Side-chain replacements in a minibinder designed against a bacterial Swt1-like HEPN domain

Target, a bacterial Swt1-like HEPN domain-containing protein: MAALYVAFFCLENAVRDLISERLLERKGINWWDECVSPKIKRDVESLKVKEEKNKYHAQRSPALIGYTMFGNLAQIIINNWQEFSDLFPDQAWITSRFNDLEMSRNIIMHTGILPDIEIERIESIVRDWIRQVG

Starting binder, 75 residues: SFPEELLEELKTNISSPRTVLIIAEILIYEGASKETLEFLLSAIEKVIEKNKDNPRIVRQAEKLKKIVEEQLKSQ

Predicted complex (target, then binder):
């Protein structure tokens, strides 16, 4: 359903905002270069180039983190764990949930719809986020 | 429904600024009624007032406020 695709992308953006806010504050203006792995940087640049060829991507945020997905976001958090460990109970809390969300994104990309069990999973993760980070 | 659950969460609990803003964003893009938009506007304004010391929270809140105001005008 349409609301569920919205919740997925709103959560993705909320995670991006948390990461950029925390790393900018604690690591400074060069946090992207210092805290993000070379592989993620390459993945982001590849996606940016691909999406710049689409007719409507002129409206996408210019910030590089805007091209990350849940798998990338999990990796950034885990690789910089000391800066996030106050917010989450352990690394597995992040990896299990973000891996599930990345799988749900792949299902959406393949079929354009979500089975009910994937909907329930995304809703559960949004609830978990609200309780944990809120 | 999930949108109704999220709205009820805001109405019955004292929520953190980040919780208010993620719920508001979801409800706005899902297509909120006029009544819900008016409630969200009030909630977002409270986030701005109480969090003046956090410019990223204020910036996000003001972005959502503008969207809500534009949607209310189009009614």
């Amino acid at each position: 359903m349409a609301a569920l695709y919205v919740a997925f992308f709103c959560l993705e953006n909320a995670v991006r905002d948390l990461i950029s806010e925390r790393l900018l504050e604690r690591k400074g203006i060069n946090w992207w270069d210092e805290c993000v792995s070379p592989k993620i940087k390459r993945d982001v640049e590849s996606l940016k180039v691909k999406e710049e060829k689409n007719k409507y991507h002129a409206q996408r945020s210019p910030a590089l983190i805007g091209y990350t997905m849940f798998g990338n976001l999990a990796q950034i958090i885990i690789n910089n764990w000391q800066e996030f460990s106050d917010l989450f109970p352990d690394q597995a809390w992040i990896t299990s949930r973000f891996n599930d969300l990345e799988m749900s994104r792949n299902i959406i990309m393949h079929t354009g719809i979500l089975p009910d069990i994937e909907i329930e999973r995304i809703e559960s993760i949004v609830r978990d986020w609200i309780r944990q980070v809120g | 429904s999930f949108p109704e659950e999220l709205l009820e969460e805001l109405k019955t609990n004292i929520s953190s600024p980040r919780t208010v803003l993620i719920i508001a964003e979801i409800l706005i893009y899902e297509g909120a009624s006029k009544e819900t938009l008016e409630f969200l506007l009030s909630a977002i304004e409270k986030v701005i007032e109480k969090n003046k010391d956090n410019p990223r929270i204020v910036r996000q809140a003001e972005k959502l406020k503008k969207i809500v105001e534009e949607q209310l005008k189009s009614q």

The site was largely helical and drew on both ends of the target chain. Binder helix 2 lay across its nonpolar part, with Ile22 against target Leu11 and Ala14, Ile26 against Ala7 and Cys10, and Thr19 and Ile23 against Ile130. Charged residues bordered this surface: binder Phe2 and Glu5 met target Arg127, while binder Arg18 and Arg56 met target Glu21. Every structure and binding outcome here was computed, and none was measured. Each step altered the incumbent, the best design up to that point, and was compared with it.

In the first step, Phe2Lys sent computed binding sharply down. The binder's phenyl ring had rested against target Glu123, Val126 and Arg127, and the lysine variant could not be placed reliably. Losing the ring and bringing a positive charge near Arg127 may both have contributed.

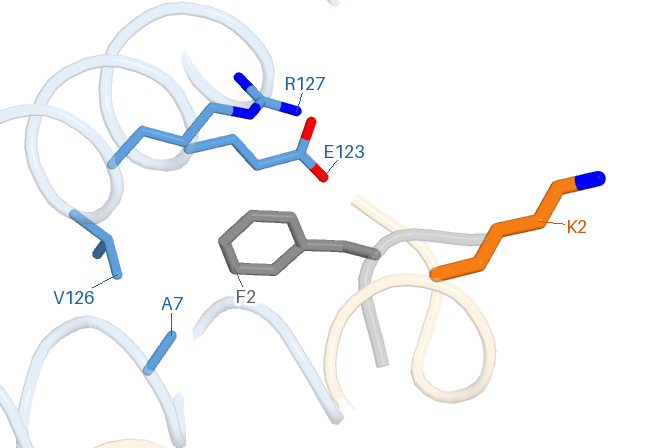
Binder Phe2Lys, laid onto the earlier design's pose, near target Glu123, Val126 and Arg127, with the old side chain gray, the new one orange and target residues blue. The close-ups each come from a single predicted structure, whose polar contacts are dashed; some don't hold up in repeat predictions, and the text doesn't count them.

Phe2Met/Arg56Leu was disfavored by the calculation. Binder Met2 kept the ring's partners, and Leu56 added target Leu24 to the existing contact with Glu21. Elsewhere, binder Thr19 left target Ile130, and binder Glu30 shifted from Ala3 to Val6. Flexible methionine may have filled the ring's place less well, but the two replacements could not be separated.

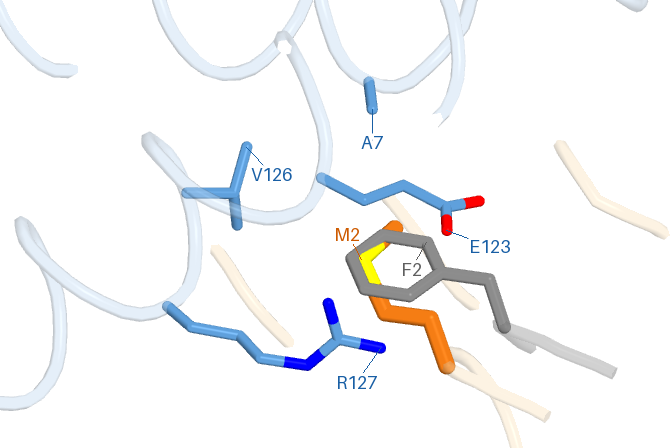
Binder Phe2Met with target Glu123, Val126 and Arg127.

With Arg56Ile, computed binding went up. Arginine at this helix 4 position had rested against target Glu21 without a salt bridge, whereas isoleucine lay against Ser20, Glu21 and Leu24. A compact nonpolar side chain apparently covered this patch better, and the variant became the incumbent.

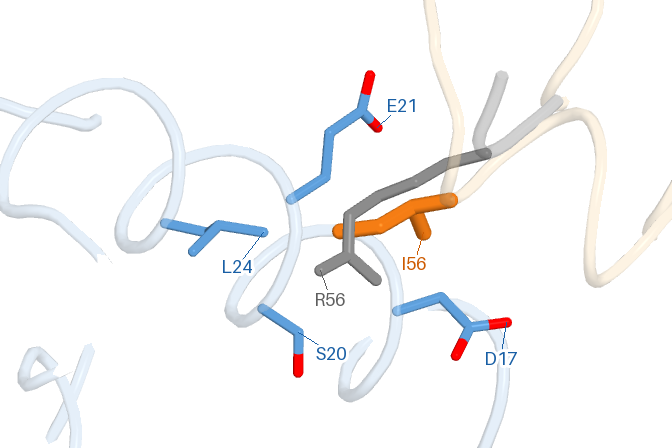
Binder Arg56Ile with target Ser20, Glu21 and Leu24.

Glu30Ala, on helix 2, was predicted to be harmful. Both side chains touched target Ala3, so the contacts did not explain the decline.

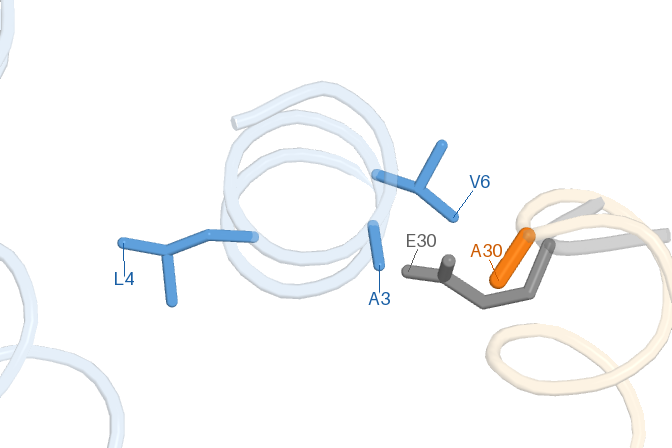
Binder Glu30Ala with target Ala3, Leu4 and Val6.

Computed binding went down with Glu5Gly. The helix 1 glutamate had lain along target Arg127 and formed a salt bridge with it; glycine made no lasting contact, and binder Phe2 also lost Arg127. A new salt bridge from binder Glu9 to target Arg131 and a contact from binder Ile22 to Ile130 did not compensate. Glycine may also have loosened the helix.

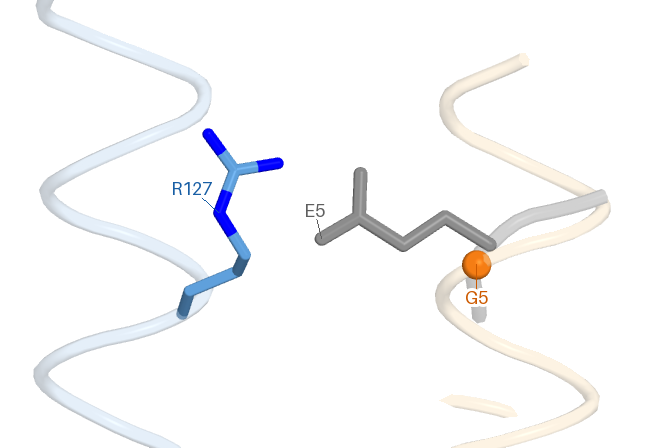
Binder Glu5Gly with target Arg127.

The calculation disfavored Ile22Val. Binder Ile22 reached target Cys10, Leu11 and Ala14 in the incumbent, while valine, one carbon smaller, no longer reached Leu11. This suggested a nonpolar recess that the shorter side chain left partly empty.

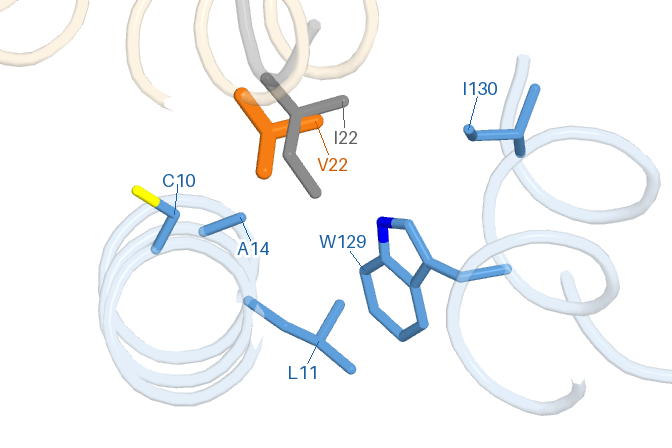
Binder Ile22Val with target Cys10, Leu11 and Ala14.

Glu5Ser lowered computed binding. Serine formed a hydrogen bond with target Arg127 but supplied neither the salt bridge nor the close packing of glutamate. A small polar contact seemed an inadequate substitute.

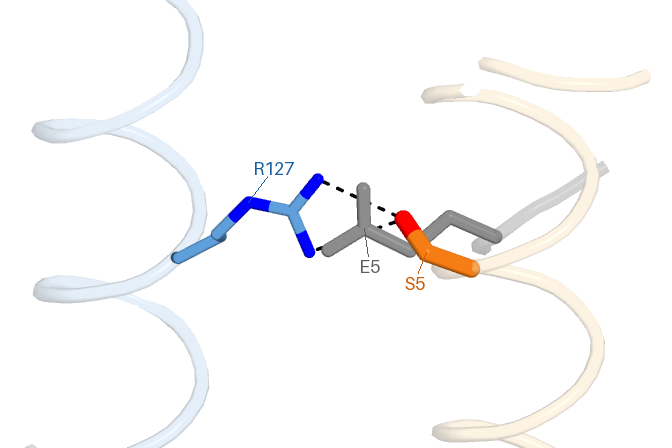
Binder Glu5Ser with target Arg127.

Glu25Trp was predicted to be very harmful. The helix 2 glutamate had sat against target Cys10, and with tryptophan the prediction found no dependable binding arrangement. The bulky indole may not have fitted between the two surfaces.

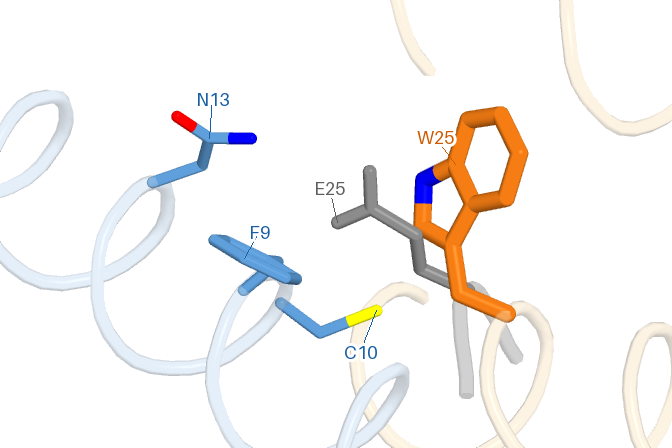
Binder Glu25Trp with target Phe9, Cys10 and Asn13.

For Glu5Lys/Glu30Gln, computed binding fell steeply. The binder's position became uncertain, leaving no new contacts to compare with the old ones at target Arg127 and Ala3. Reversing the charge opposite Arg127 was a plausible cause, although the removal of Glu30's charge could also have mattered.

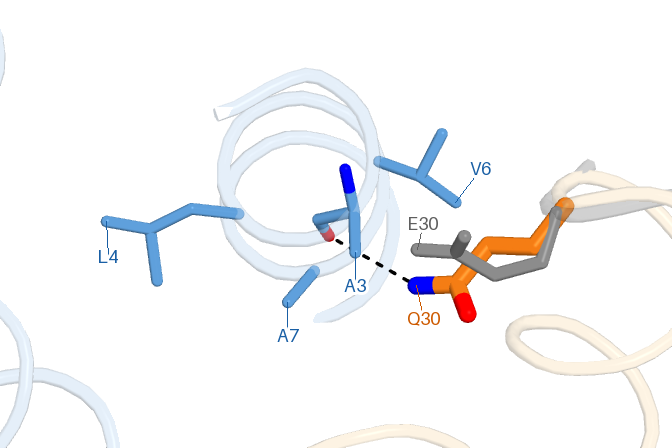
Binder Glu30Gln with target Ala3, Val6 and Ala7.

Glu25Lys was disfavored by the calculation. Lysine still touched target Cys10, but binder Thr19 lost its contact with target Ile130. The charge reversal may have shifted helix 2, though the local contacts gave no clear reason.

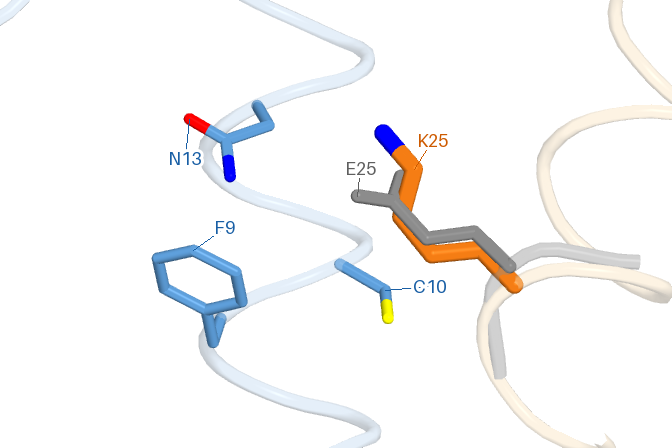
Binder Glu25Lys with target Phe9, Cys10 and Asn13.

A large drop in computed binding followed Ile22Glu/Glu25Arg. The original pair had covered target Cys10, Leu11 and Ala14, and the variant yielded no trustworthy model of the complex. Burying a carboxylate on that nonpolar surface would be costly, but a positive charge at binder position 25 had already fared poorly, so either replacement could have contributed.

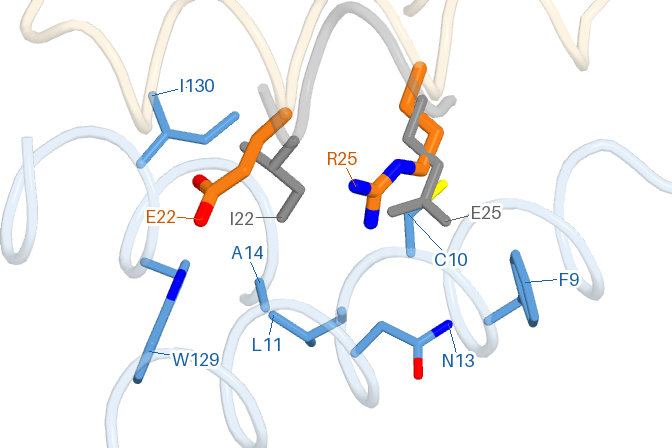
Binder Ile22Glu/Glu25Arg with target Cys10, Leu11, Asn13 and Ala14.

The calculation strongly disfavored Ile26Ala. Isoleucine had fitted against target Ala7 and Cys10; alanine lost both and touched Ala3 and Val6 instead. Because those original partners were small, the binder probably had to supply the bulk that filled this part of the interface.

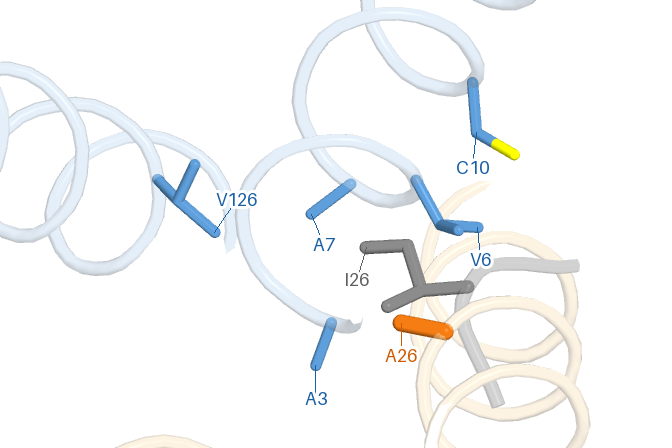
Binder Ile26Ala with target Ala3, Val6, Ala7 and Cys10.

Ser16Lys, in the loop before helix 2, was predicted to be helpful. Like serine, lysine touched Gly134, the last residue of the target sequence. Nearby, binder Arg18 gave up target Leu18, settled against Val133 and Gly134, and gained a backbone-to-backbone hydrogen bond with Gly134. The benefit may therefore have been indirect, through a better seated loop. Lysine could also have been attracted to the terminal carboxylate, which would be absent if the natural chain continued. The replacement was carried forward.

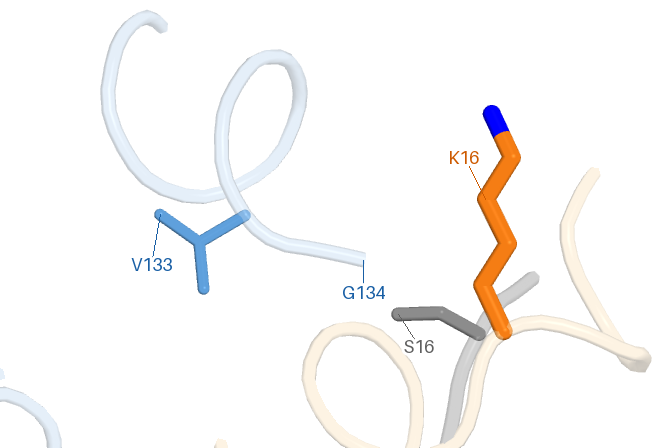
Binder Ser16Lys with target Val133 and Gly134.

Tyr29Lys left computed binding essentially unchanged. Lysine preserved the contact with target Val6, presumably through its hydrocarbon stem, although binder Asn54 no longer lay against target Glu21. The aromatic ring appeared dispensable here, but the incumbent, with Tyr29, was retained.

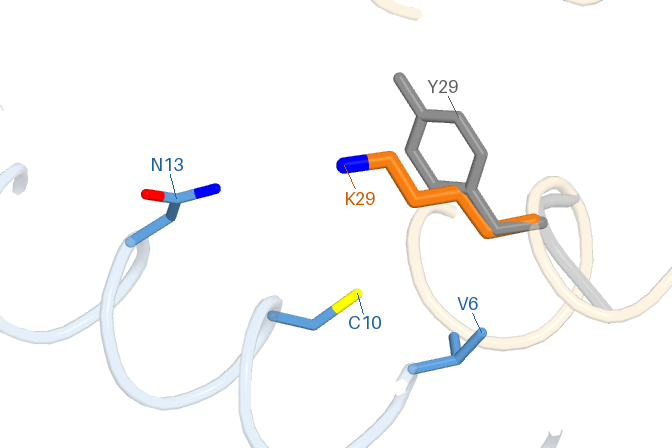
Binder Tyr29Lys with target Val6, Cys10 and Asn13.

With Leu6Phe, on helix 1, computed binding went down. Leucine had only grazed target Ile130, and phenylalanine pressed against both Val126 and Ile130. However, binder Phe2 lost Val126 and binder Glu5 no longer lay along Arg127. The added ring seemed to gain its contacts by displacing its neighbors.

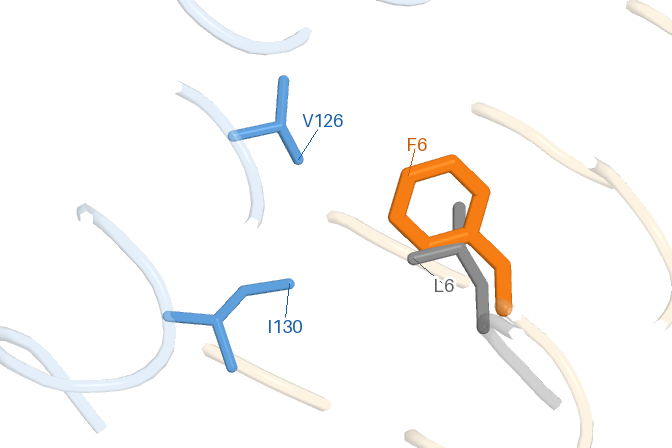
Binder Leu6Phe with target Val126 and Ile130.

Glu5Tyr/Glu69Ser was favored by the calculation. Binder Tyr5 lay against target Arg127 without the former salt bridge, and binder Glu30 lost target Ala3. Position 69, on helix 4, had no persistent target contact before or after. An aromatic ring can pair well with arginine through a cation–π interaction, which would fit the poorer results with glycine and serine. Neither replacement was tested alone, however, so the gain belonged to the pair, and both entered the incumbent.

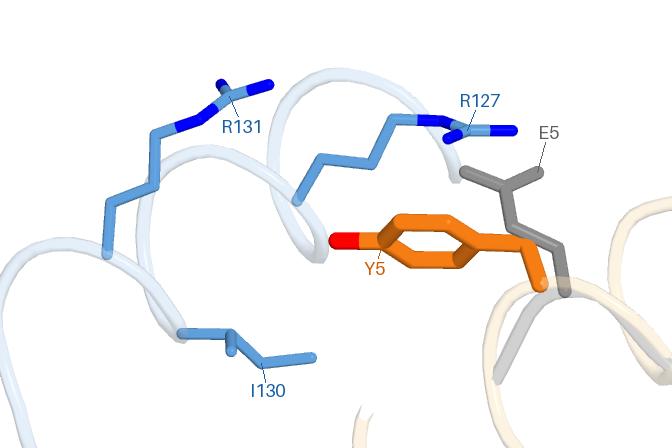
Binder Glu5Tyr with target Arg127, Ile130 and Arg131.

Ile22Leu/Gln60Lys was predicted to be harmless but brought no clear gain. Binder Leu22 touched target Cys10 and Leu11, where isoleucine in this incumbent touched Leu11 and Ala14. On helix 4, Lys60 turned a marginal contact with target Asp17 into a salt bridge. The effects may have been small or may have cancelled, and the incumbent stood.

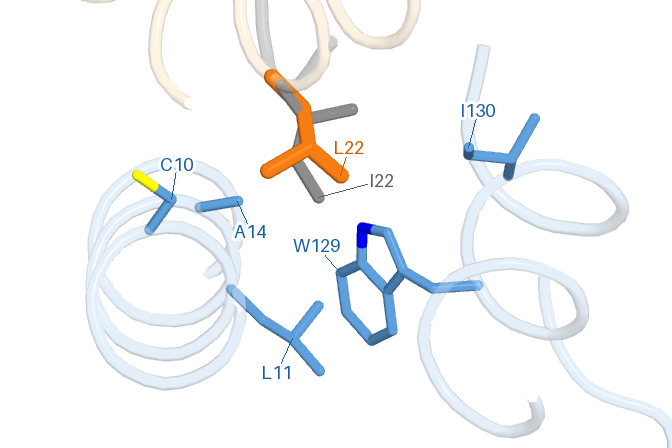
Binder Ile22Leu with target Cys10, Leu11 and Ala14.

Computed binding went far down with Phe2Gln/Thr19Gln. Binder Gln2 kept target Glu123 and hydrogen-bonded to Arg127 but lost Val126. Binder Gln19, replacing a threonine that only brushed the target, lay against Ile130 and Gly134 and hydrogen-bonded to the Ile130 backbone. Meanwhile, binder Arg18 lost Val133 and its hydrogen bonds to Gly134, returning to target Leu18. Binder Glu30 regained target Ala3, and binder Gln60 hydrogen-bonded to Asp17. These additions apparently could not offset the missing ring and the disturbance at Arg18, though the share of each replacement was unresolved.

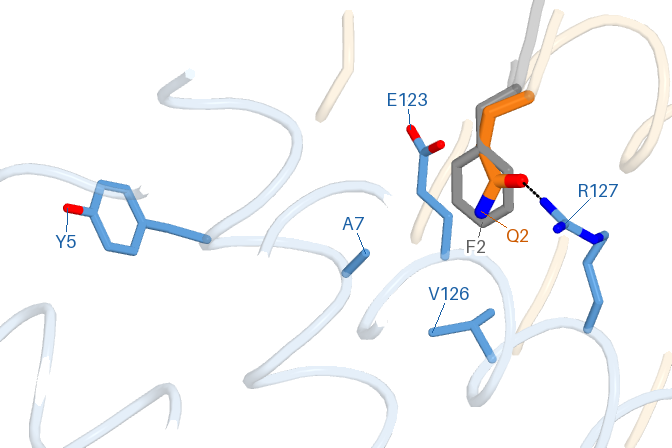
Binder Phe2Gln with target Glu123, Val126 and Arg127.

The best design overall carried Glu5Tyr/Ser16Lys/Arg56Ile/Glu69Ser. Its computed binding was far above that of the starting design, and its interface was predicted with confidence.

Final binder: SFPEYLLEELKTNISKPRTVLIIAEILIYEGASKETLEFLLSAIEKVIEKNKDNPIIVRQAEKLKKIVSEQLKSQ

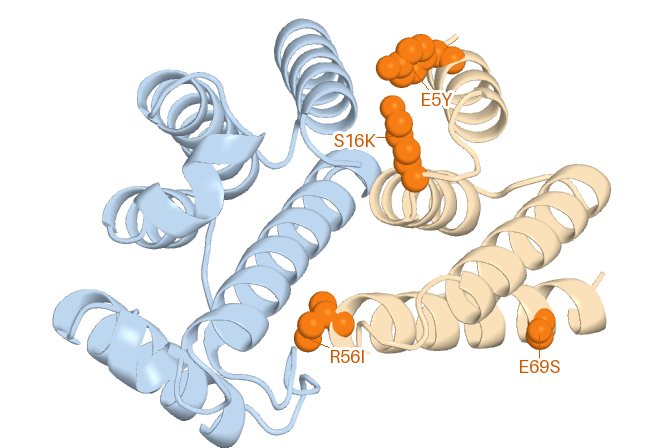
The final complex, with the target pale blue, the binder pale orange and side chains that differ from the start shown as orange spheres.

Taken together, the predictions favored a binder that filled the target's nonpolar surface with closely fitting side chains. On binder helix 2, that meant Ile26 against target Ala7 and Cys10, and isoleucine, or possibly leucine, at position 22 reaching Leu11; shortening either was disfavored. Binder Ile23 covered target Ile130 but was never varied. On helix 1, Phe2 against target Glu123, Val126 and Arg127 was preferred to every variant that replaced it. Position 5 appeared to need a substantial partner for target Arg127, either glutamate or, in the best design and alongside Ser69, tyrosine.

Around that core, the calculation favored isoleucine at binder position 56, over target Ser20, Glu21 and Leu24. It also favored lysine at position 16, which accompanied the seating of binder Arg18 on target Val133 and Gly134. Glutamate remained the preferred residue at binder positions 25 and 30, for reasons the contacts left unclear, while position 29 accepted tyrosine or lysine. The predictions argued against extra aromatic bulk at positions 6 and 25, lysine at positions 2 and 25, and very small residues at position 5. With less certainty, they also argued against a positive charge at position 5, an acid at position 22, and new hydrogen bonds gained at the expense of nonpolar packing.